The target was cell division protein ZapA, from Desulfurobacteriaceae.

Target sequence: MSLPETVEVVICGRKFNIKTDKDPEYVKSLAQKLESIVEKIRAGNSKVTFDKALIVASFYILDENESLRKRIQDLSTENKKLEEGAKILKKLAP

Starting minibinder: MSERERFKERLDDLAERFGRLLRKMESGEDLSIEDVKDFLDDLRDFLREFREKFGVGAIEDLF

The predicted pose of the binder on its target:
């Protein structure tokens, strides 16, 4: 764990200084992924501003995060049912 | 007037407020904690309400 450092990233031609204790190359990779989402939005909507495209990118990211959280909950429930079923089968074996 | 026009106005407002915060970050100015909290609360409300009413796929229709 390193001390927080400032990492410069470029997103759609804008420079941002991010203070983080994360690996600088990892932070730059996140910036590149965010840039890709923003560029896709702007490619489909050529007049949209960077700030508005970034809000919409945040919307997509948050929606995906919520969907993944719900999927994790569903899988956890499924796993518990399988574990309960295995316990029943084990009781029947003797 | 319409629900979509009201959401478009909210999106435009959020974008303007976010742009001011981003420019402060670029310049190194301090951010108001209250302004950040207000922005994040309004953004969360917008996302929840819009997704519930129209679904995520409709968001670019507001452009």
């Amino acid at each position: 764990m390193s001390l927080p450092e400032t990492v410069e990233v470029v997103i759609c031609g804008r420079k941002f200084n991010i203070k983080t204790d994360k690996d600088p190359e990892y932070v730059k990779s996140l910036a590149q992924k965010l840039e890709s989402i923003v560029e896709k939005i702007r490619a489909g909507n050529s007049k949209v501003t960077f700030d508005k495209a970034l809000i919409v990118a945040s919307f997509y990211i948050l929606d995906e995060n919520e969907s993944l959280r719900k999927r994790i909950q569903d899988l956890s429930t499924e796993n518990k049912k399988l574990e309960e079923g295995a316990k029943i089968l084990k009781k029947l074996a003797p | 007037m319409s629900e979509r026009e009201r959401f478009k106005e909210r999106l435009d407002d959020l974008a303007e407020r976010f742009g001011r915060l981003l420019r402060k970050m670029e310049s190194g100015e301090d951010l108001s904690i209250e302004d950040v909290k207000d922005f994040l609360d309004d953004l969360r409300d917008f996302l929840r309400e819009f997704r519930e009413k129209f679904g995520v796929g409709a968001i670019e229709d507001l452009f």

Every structure and outcome here was computed, and none was measured in an experiment.

## Ile59 to Thr

We began in the binder's third helix, where Ile59 to Thr was predicted to be strongly unfavorable for binding. Isoleucine had rested against the target's Val56, Phe59 and Tyr60. With threonine, the binder could not be placed reliably. A smaller, polar side chain probably suited that hydrophobic patch poorly.

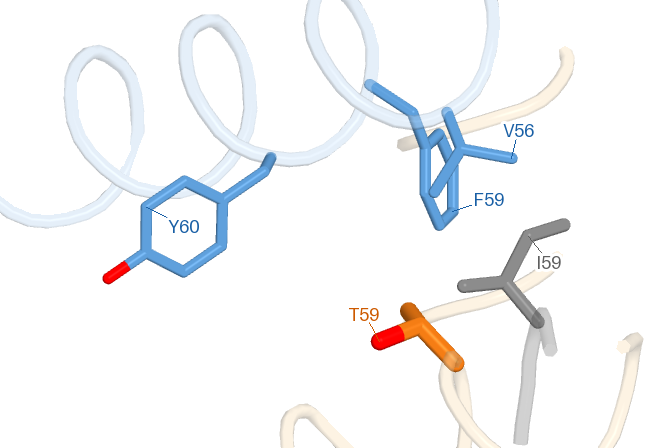
Ile59 to Thr, with the old side chain gray, the new one orange, and target Val56, Phe59 and Tyr60 blue. Each close-up shows one of several predicted models, with close polar atoms joined by dashes; the text counts only contacts that most of the models share.

## Glu60 to Ile

Against the running best, still the starting design, Glu60 to Ile ranked lower for predicted binding. This third-helix glutamate had hydrogen-bonded to the target's Asn45 and Tyr60 and leaned on the tyrosine. Isoleucine's side chain cannot make those bonds, but the new complex was too uncertain to show whether that was the cause.

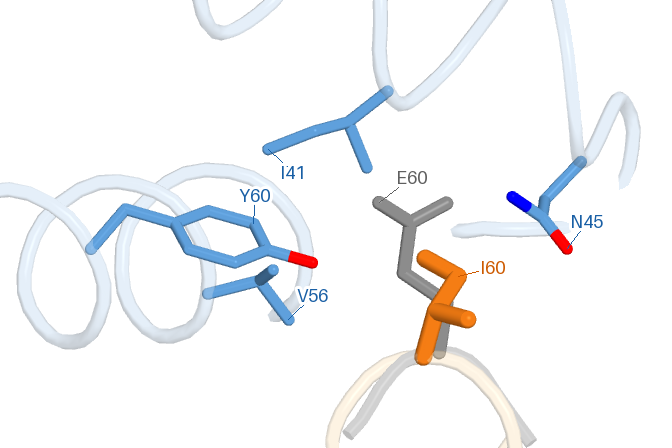
Glu60 to Ile, with target Ile41, Asn45, Val56 and Tyr60.

## Glu26 to Ser

When Glu26 to Ser was introduced into the first helix, predicted binding held about steady. Glutamate had formed a salt bridge with target Arg14 and lain against Phe16; serine only grazed target Lys15 and Phe16. Elsewhere, binder Leu43 met target Ile55. The bridge seemed dispensable here, but the change was not kept.

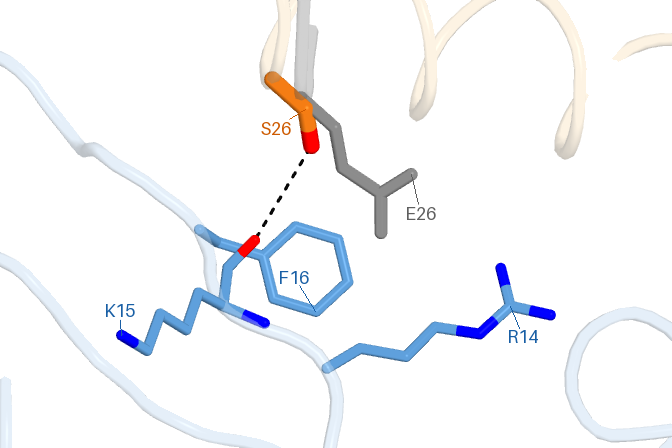
Glu26 to Ser, with target Arg14, Lys15 and Phe16.

## Arg51 to Phe

The predicted consequence of Arg51 to Phe was weaker binding. From the second helix, arginine had both touched target Phe59 and paired with target Asp63. An aromatic ring cannot supply that charge pairing, which may explain the decline, although no dependable model of the new complex emerged.

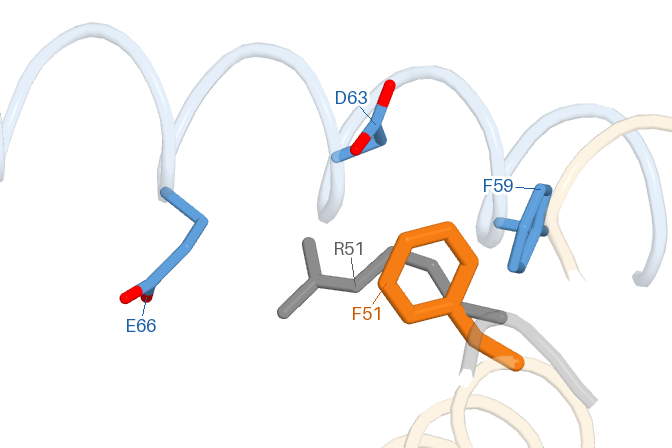
Arg51 to Phe, with target Phe59, Asp63 and Glu66.

## Lys8 to Gln

Expected affinity after Lys8 to Gln was reduced. This first-helix lysine sat near the target's Lys52, so you might have thought removing one positive charge would help. The variant's position on the target was uncertain, and the original contacts did not explain the loss.

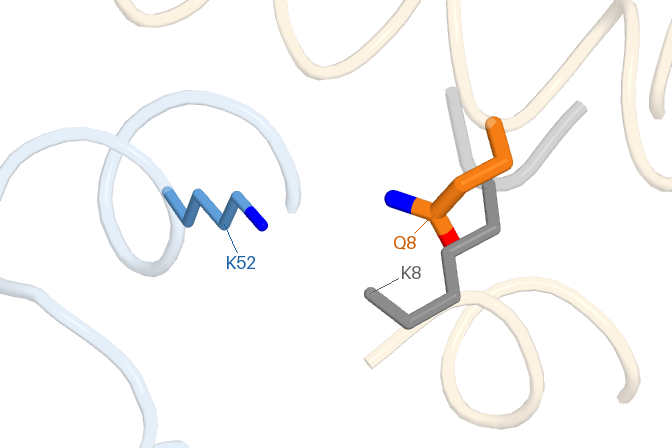
Lys8 to Gln, with target Lys52.

## Lys8 to Glu

At the same position, Lys8 to Glu was computed to be highly unfavorable. In principle, glutamate could have turned repulsion from target Lys52 into attraction, yet no convincing bound arrangement appeared. Lysine had outranked both a neutral and an acidic replacement, for reasons the contacts left open.

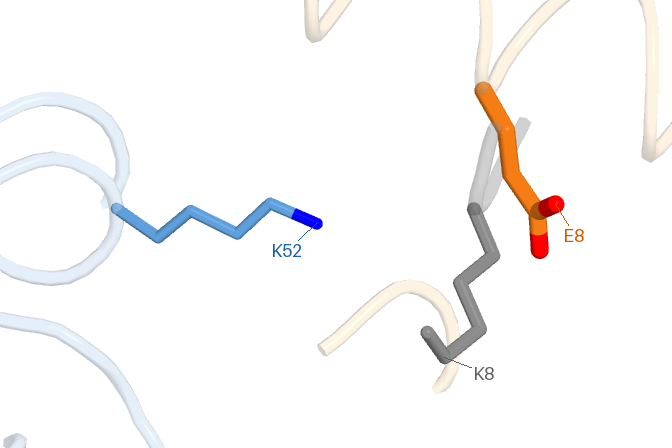
Lys8 to Glu, with target Lys52.

## Arg51 to Val

Compared with the running best, Arg51 to Val ranked lower for predicted binding. Valine is short and uncharged, with no way to reproduce arginine's bridge to target Asp63, and its contacts could not be modelled with confidence. Both hydrophobic replacements had now lost ground, suggesting that this spot beside target Phe59 favored reach and positive charge.

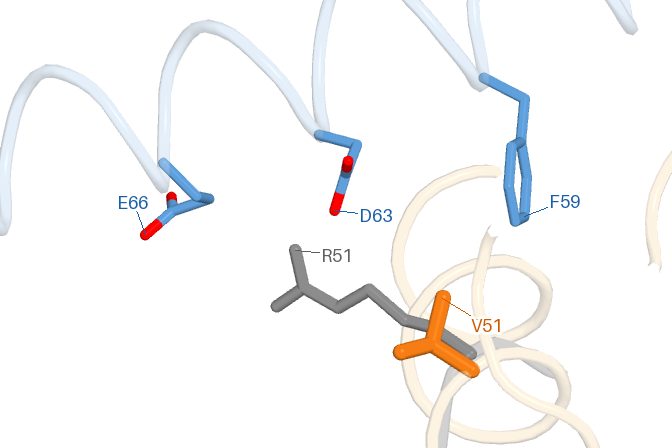
Arg51 to Val, with target Phe59, Asp63 and Glu66.

## Val56 to Pro

When Val56 to Pro went into the binder's third helix, predicted binding declined. Valine had nestled against target Phe59, Tyr60 and Asp63. Proline restricts the backbone and lacks an amide hydrogen, so it may have disturbed the helix, though there was no trustworthy structure to check.

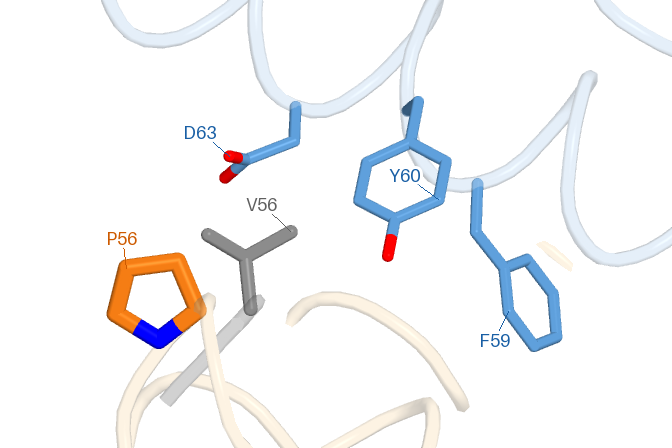
Binder Val56 to Pro, with target Phe59, Tyr60 and Asp63.

## Leu11 to Phe

Leu11 to Phe, in the first helix, strengthened predicted binding. Both side chains contacted target Lys52, Ile55 and Val56, so the larger ring plausibly filled the same space more fully. Elsewhere, binder Leu22 reached target Phe50, while binder Ala15 lost touch with target Asp51. This design replaced the starting one as the running best.

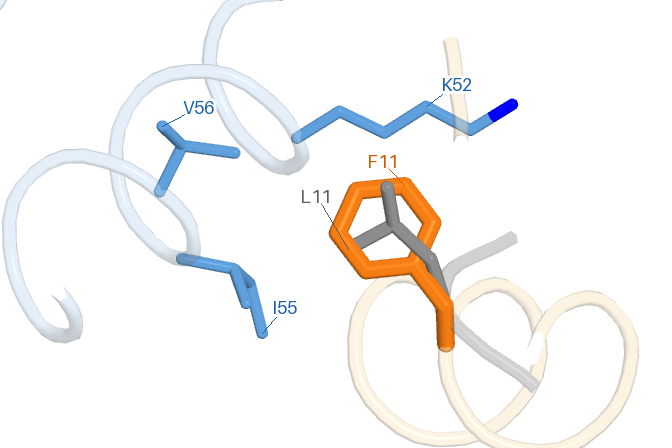
Leu11 to Phe, with target Lys52, Ile55 and Val56.

## Phe18 to Leu

Modelled affinity after Phe18 to Leu improved. Further along the first helix, phenylalanine had lain against target Leu54 and Ile55. Leucine kept both partners and added target Asp51, perhaps because a smaller, branched side chain settled more easily there. We carried Leu18 forward with Phe11.

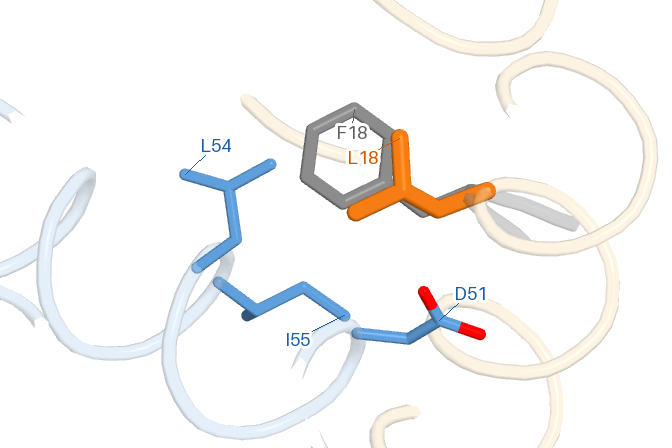
Phe18 to Leu, with target Asp51, Leu54 and Ile55.

## Glu60 to Leu

Glu60 to Leu had essentially no effect on predicted binding. The hydrogen bonds to target Asn45 and Tyr60 disappeared, and leucine merely brushed those residues and target Val56. So the bonds looked unnecessary in this design; isoleucine's earlier cost may have reflected its shape or the different background. Glu60 stayed.

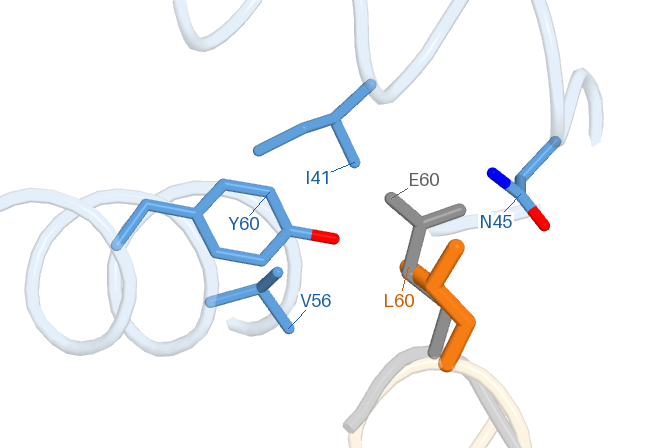
Glu60 to Leu, with target Ile41, Asn45, Val56 and Tyr60.

## Arg48 to Met

Set beside the running best, Arg48 to Met ranked about equally for predicted binding. This second-helix arginine had hardly reached target Leu62, whereas methionine settled against both Leu62 and Glu66 of the target. The added contact brought no evident benefit, and the change was left behind.

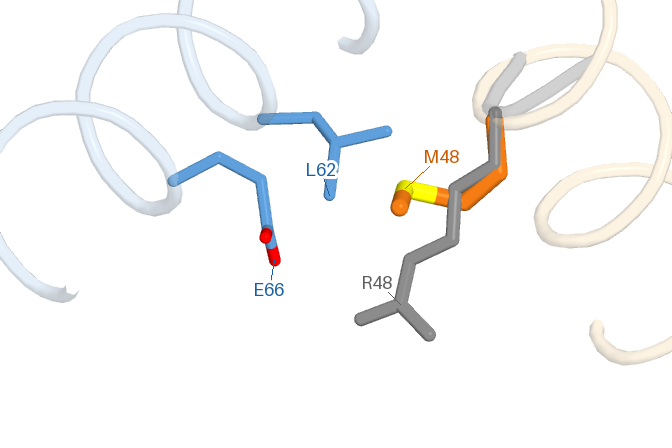
Arg48 to Met, with target Leu62 and Glu66.

## Phe63 to Asn

With Phe63 to Asn in the binder's terminal loop, predicted binding fell. The ring had spread across target Ile41, Asn45, Val48, Lys52 and Val56; asparagine retained only Val48. Binder Glu60 also lost its hydrogen bond to target Asn45, while gaining contact with target Val56. A small polar group apparently left this largely hydrophobic site underfilled.

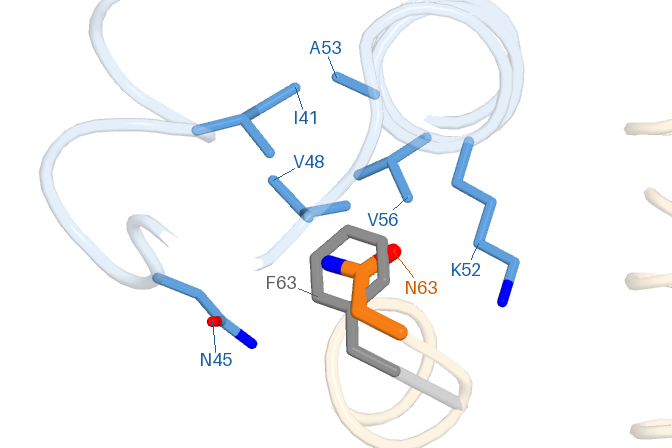
Phe63 to Asn, with target Ile41, Asn45, Val48, Lys52, Ala53 and Val56.

## Phe50 to Val

Changing the binder's Phe50 to Val weakened computed binding. Both residues touched target Phe59 from the second helix. Further away, binder Phe63 lost contact with target Ile41 and Lys52, while binder Leu43 gained target Ile55. The bulky ring may therefore have helped seat the binder as a whole.

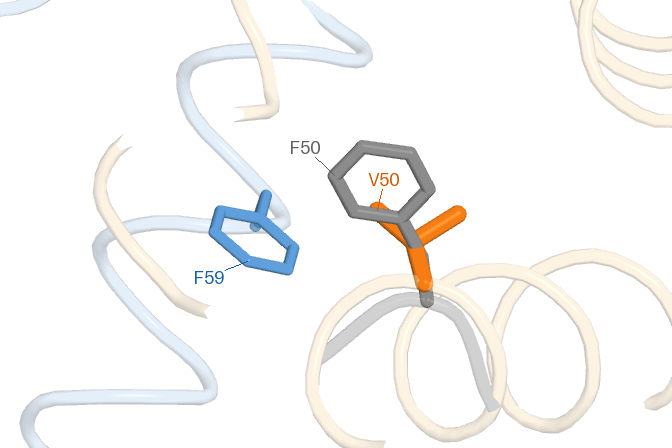
Binder Phe50 to Val, with target Phe59.

## Leu22 to Tyr

Predicted affinity after Leu22 to Tyr was lower. This first-helix leucine had rested on target Phe16 and Phe50. Tyrosine kept Phe16, traded Phe50 for target Arg14, and hydrogen-bonded to the backbone of target Lys15. Binder Glu26 also came away from Phe16. The new bond apparently did not repay the lost packing.

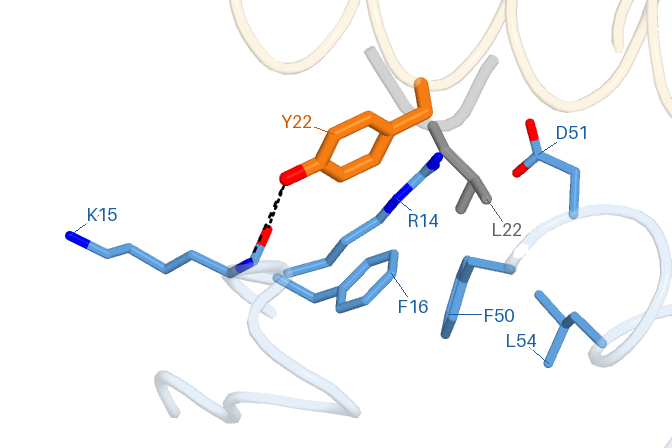
Leu22 to Tyr, with target residues including Arg14, Lys15, Phe16 and Phe50.

## Glu26 to Ile

Glu26 to Ile was unfavorable for predicted binding. Isoleucine stayed against target Phe16 but gave up the salt bridge to target Arg14. Serine had lost that bridge without evident cost in the starting design, so isoleucine's branched, hydrophobic shape or the changed background may have mattered here.

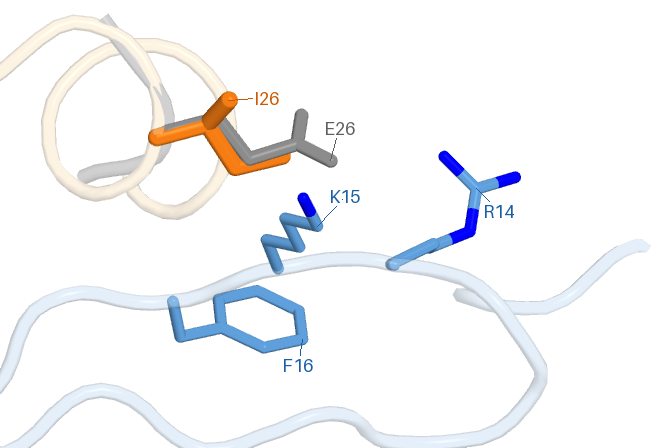
Glu26 to Ile, with target Arg14, Lys15 and Phe16.

## Leu47 to Ala

Against the running best, Leu47 to Ala ranked higher for predicted binding. This second-helix leucine had contacted target Ser58, Phe59 and Leu62; alanine kept only Phe59. Meanwhile, binder Phe39 gained target Ile55 and binder Phe63 gained target Ala53, though binder Leu18 lost target Asp51. Small, helix-friendly alanine may have let the surrounding surfaces fit better. The change was kept.

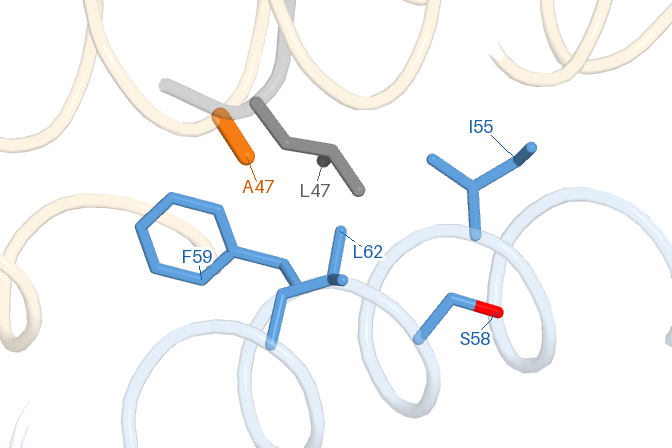
Leu47 to Ala, with target Ile55, Ser58, Phe59 and Leu62.

## What the predictions favored

The best design overall combined Leu11 to Phe, Phe18 to Leu and Leu47 to Ala, and ranked far above the start for predicted binding.

Its sequence: MSERERFKERFDDLAERLGRLLRKMESGEDLSIEDVKDFLDDLRDFAREFREKFGVGAIEDLF

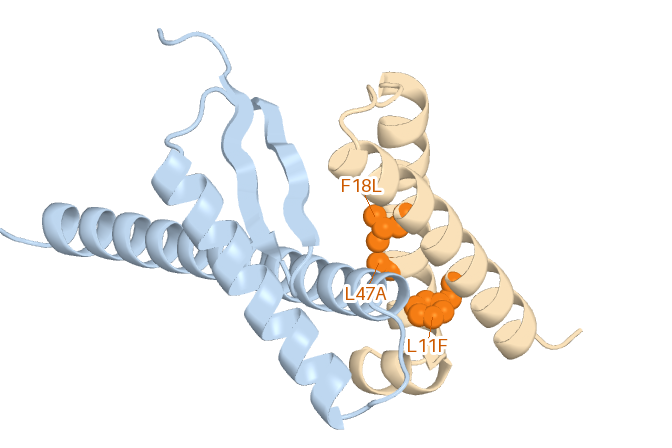
The whole final complex, with the target pale blue, the binder pale orange, and side chains that differ from the start as orange spheres.

So what did this target want? The predictions favored hydrophobic side chains sized to fit its helical surface around Leu54, Ile55, Val56, Phe59 and Tyr60. On the binder, that meant aromatic rings at positions 11, 50 and 63, but leucine over phenylalanine at 18 and alanine over leucine at 47. Binder Val56 and Ile59 completed that face, while Leu22 covered target Phe16 and Phe50.

Among charged binder residues, the predictions favored keeping Arg51, paired with target Asp63, and Lys8, despite its like-charged neighbor. Binder Asp12 bridged to target Lys52 but was never varied. Binder Glu26 and Glu60 each tolerated one replacement, though neither took isoleucine without a predicted cost.

The changes to avoid, by these predictions, were small polar residues at binder positions 59 and 63, proline at 56, valine at 50, tyrosine at 22, hydrophobic replacements at 51, and glutamine or especially glutamate at 8.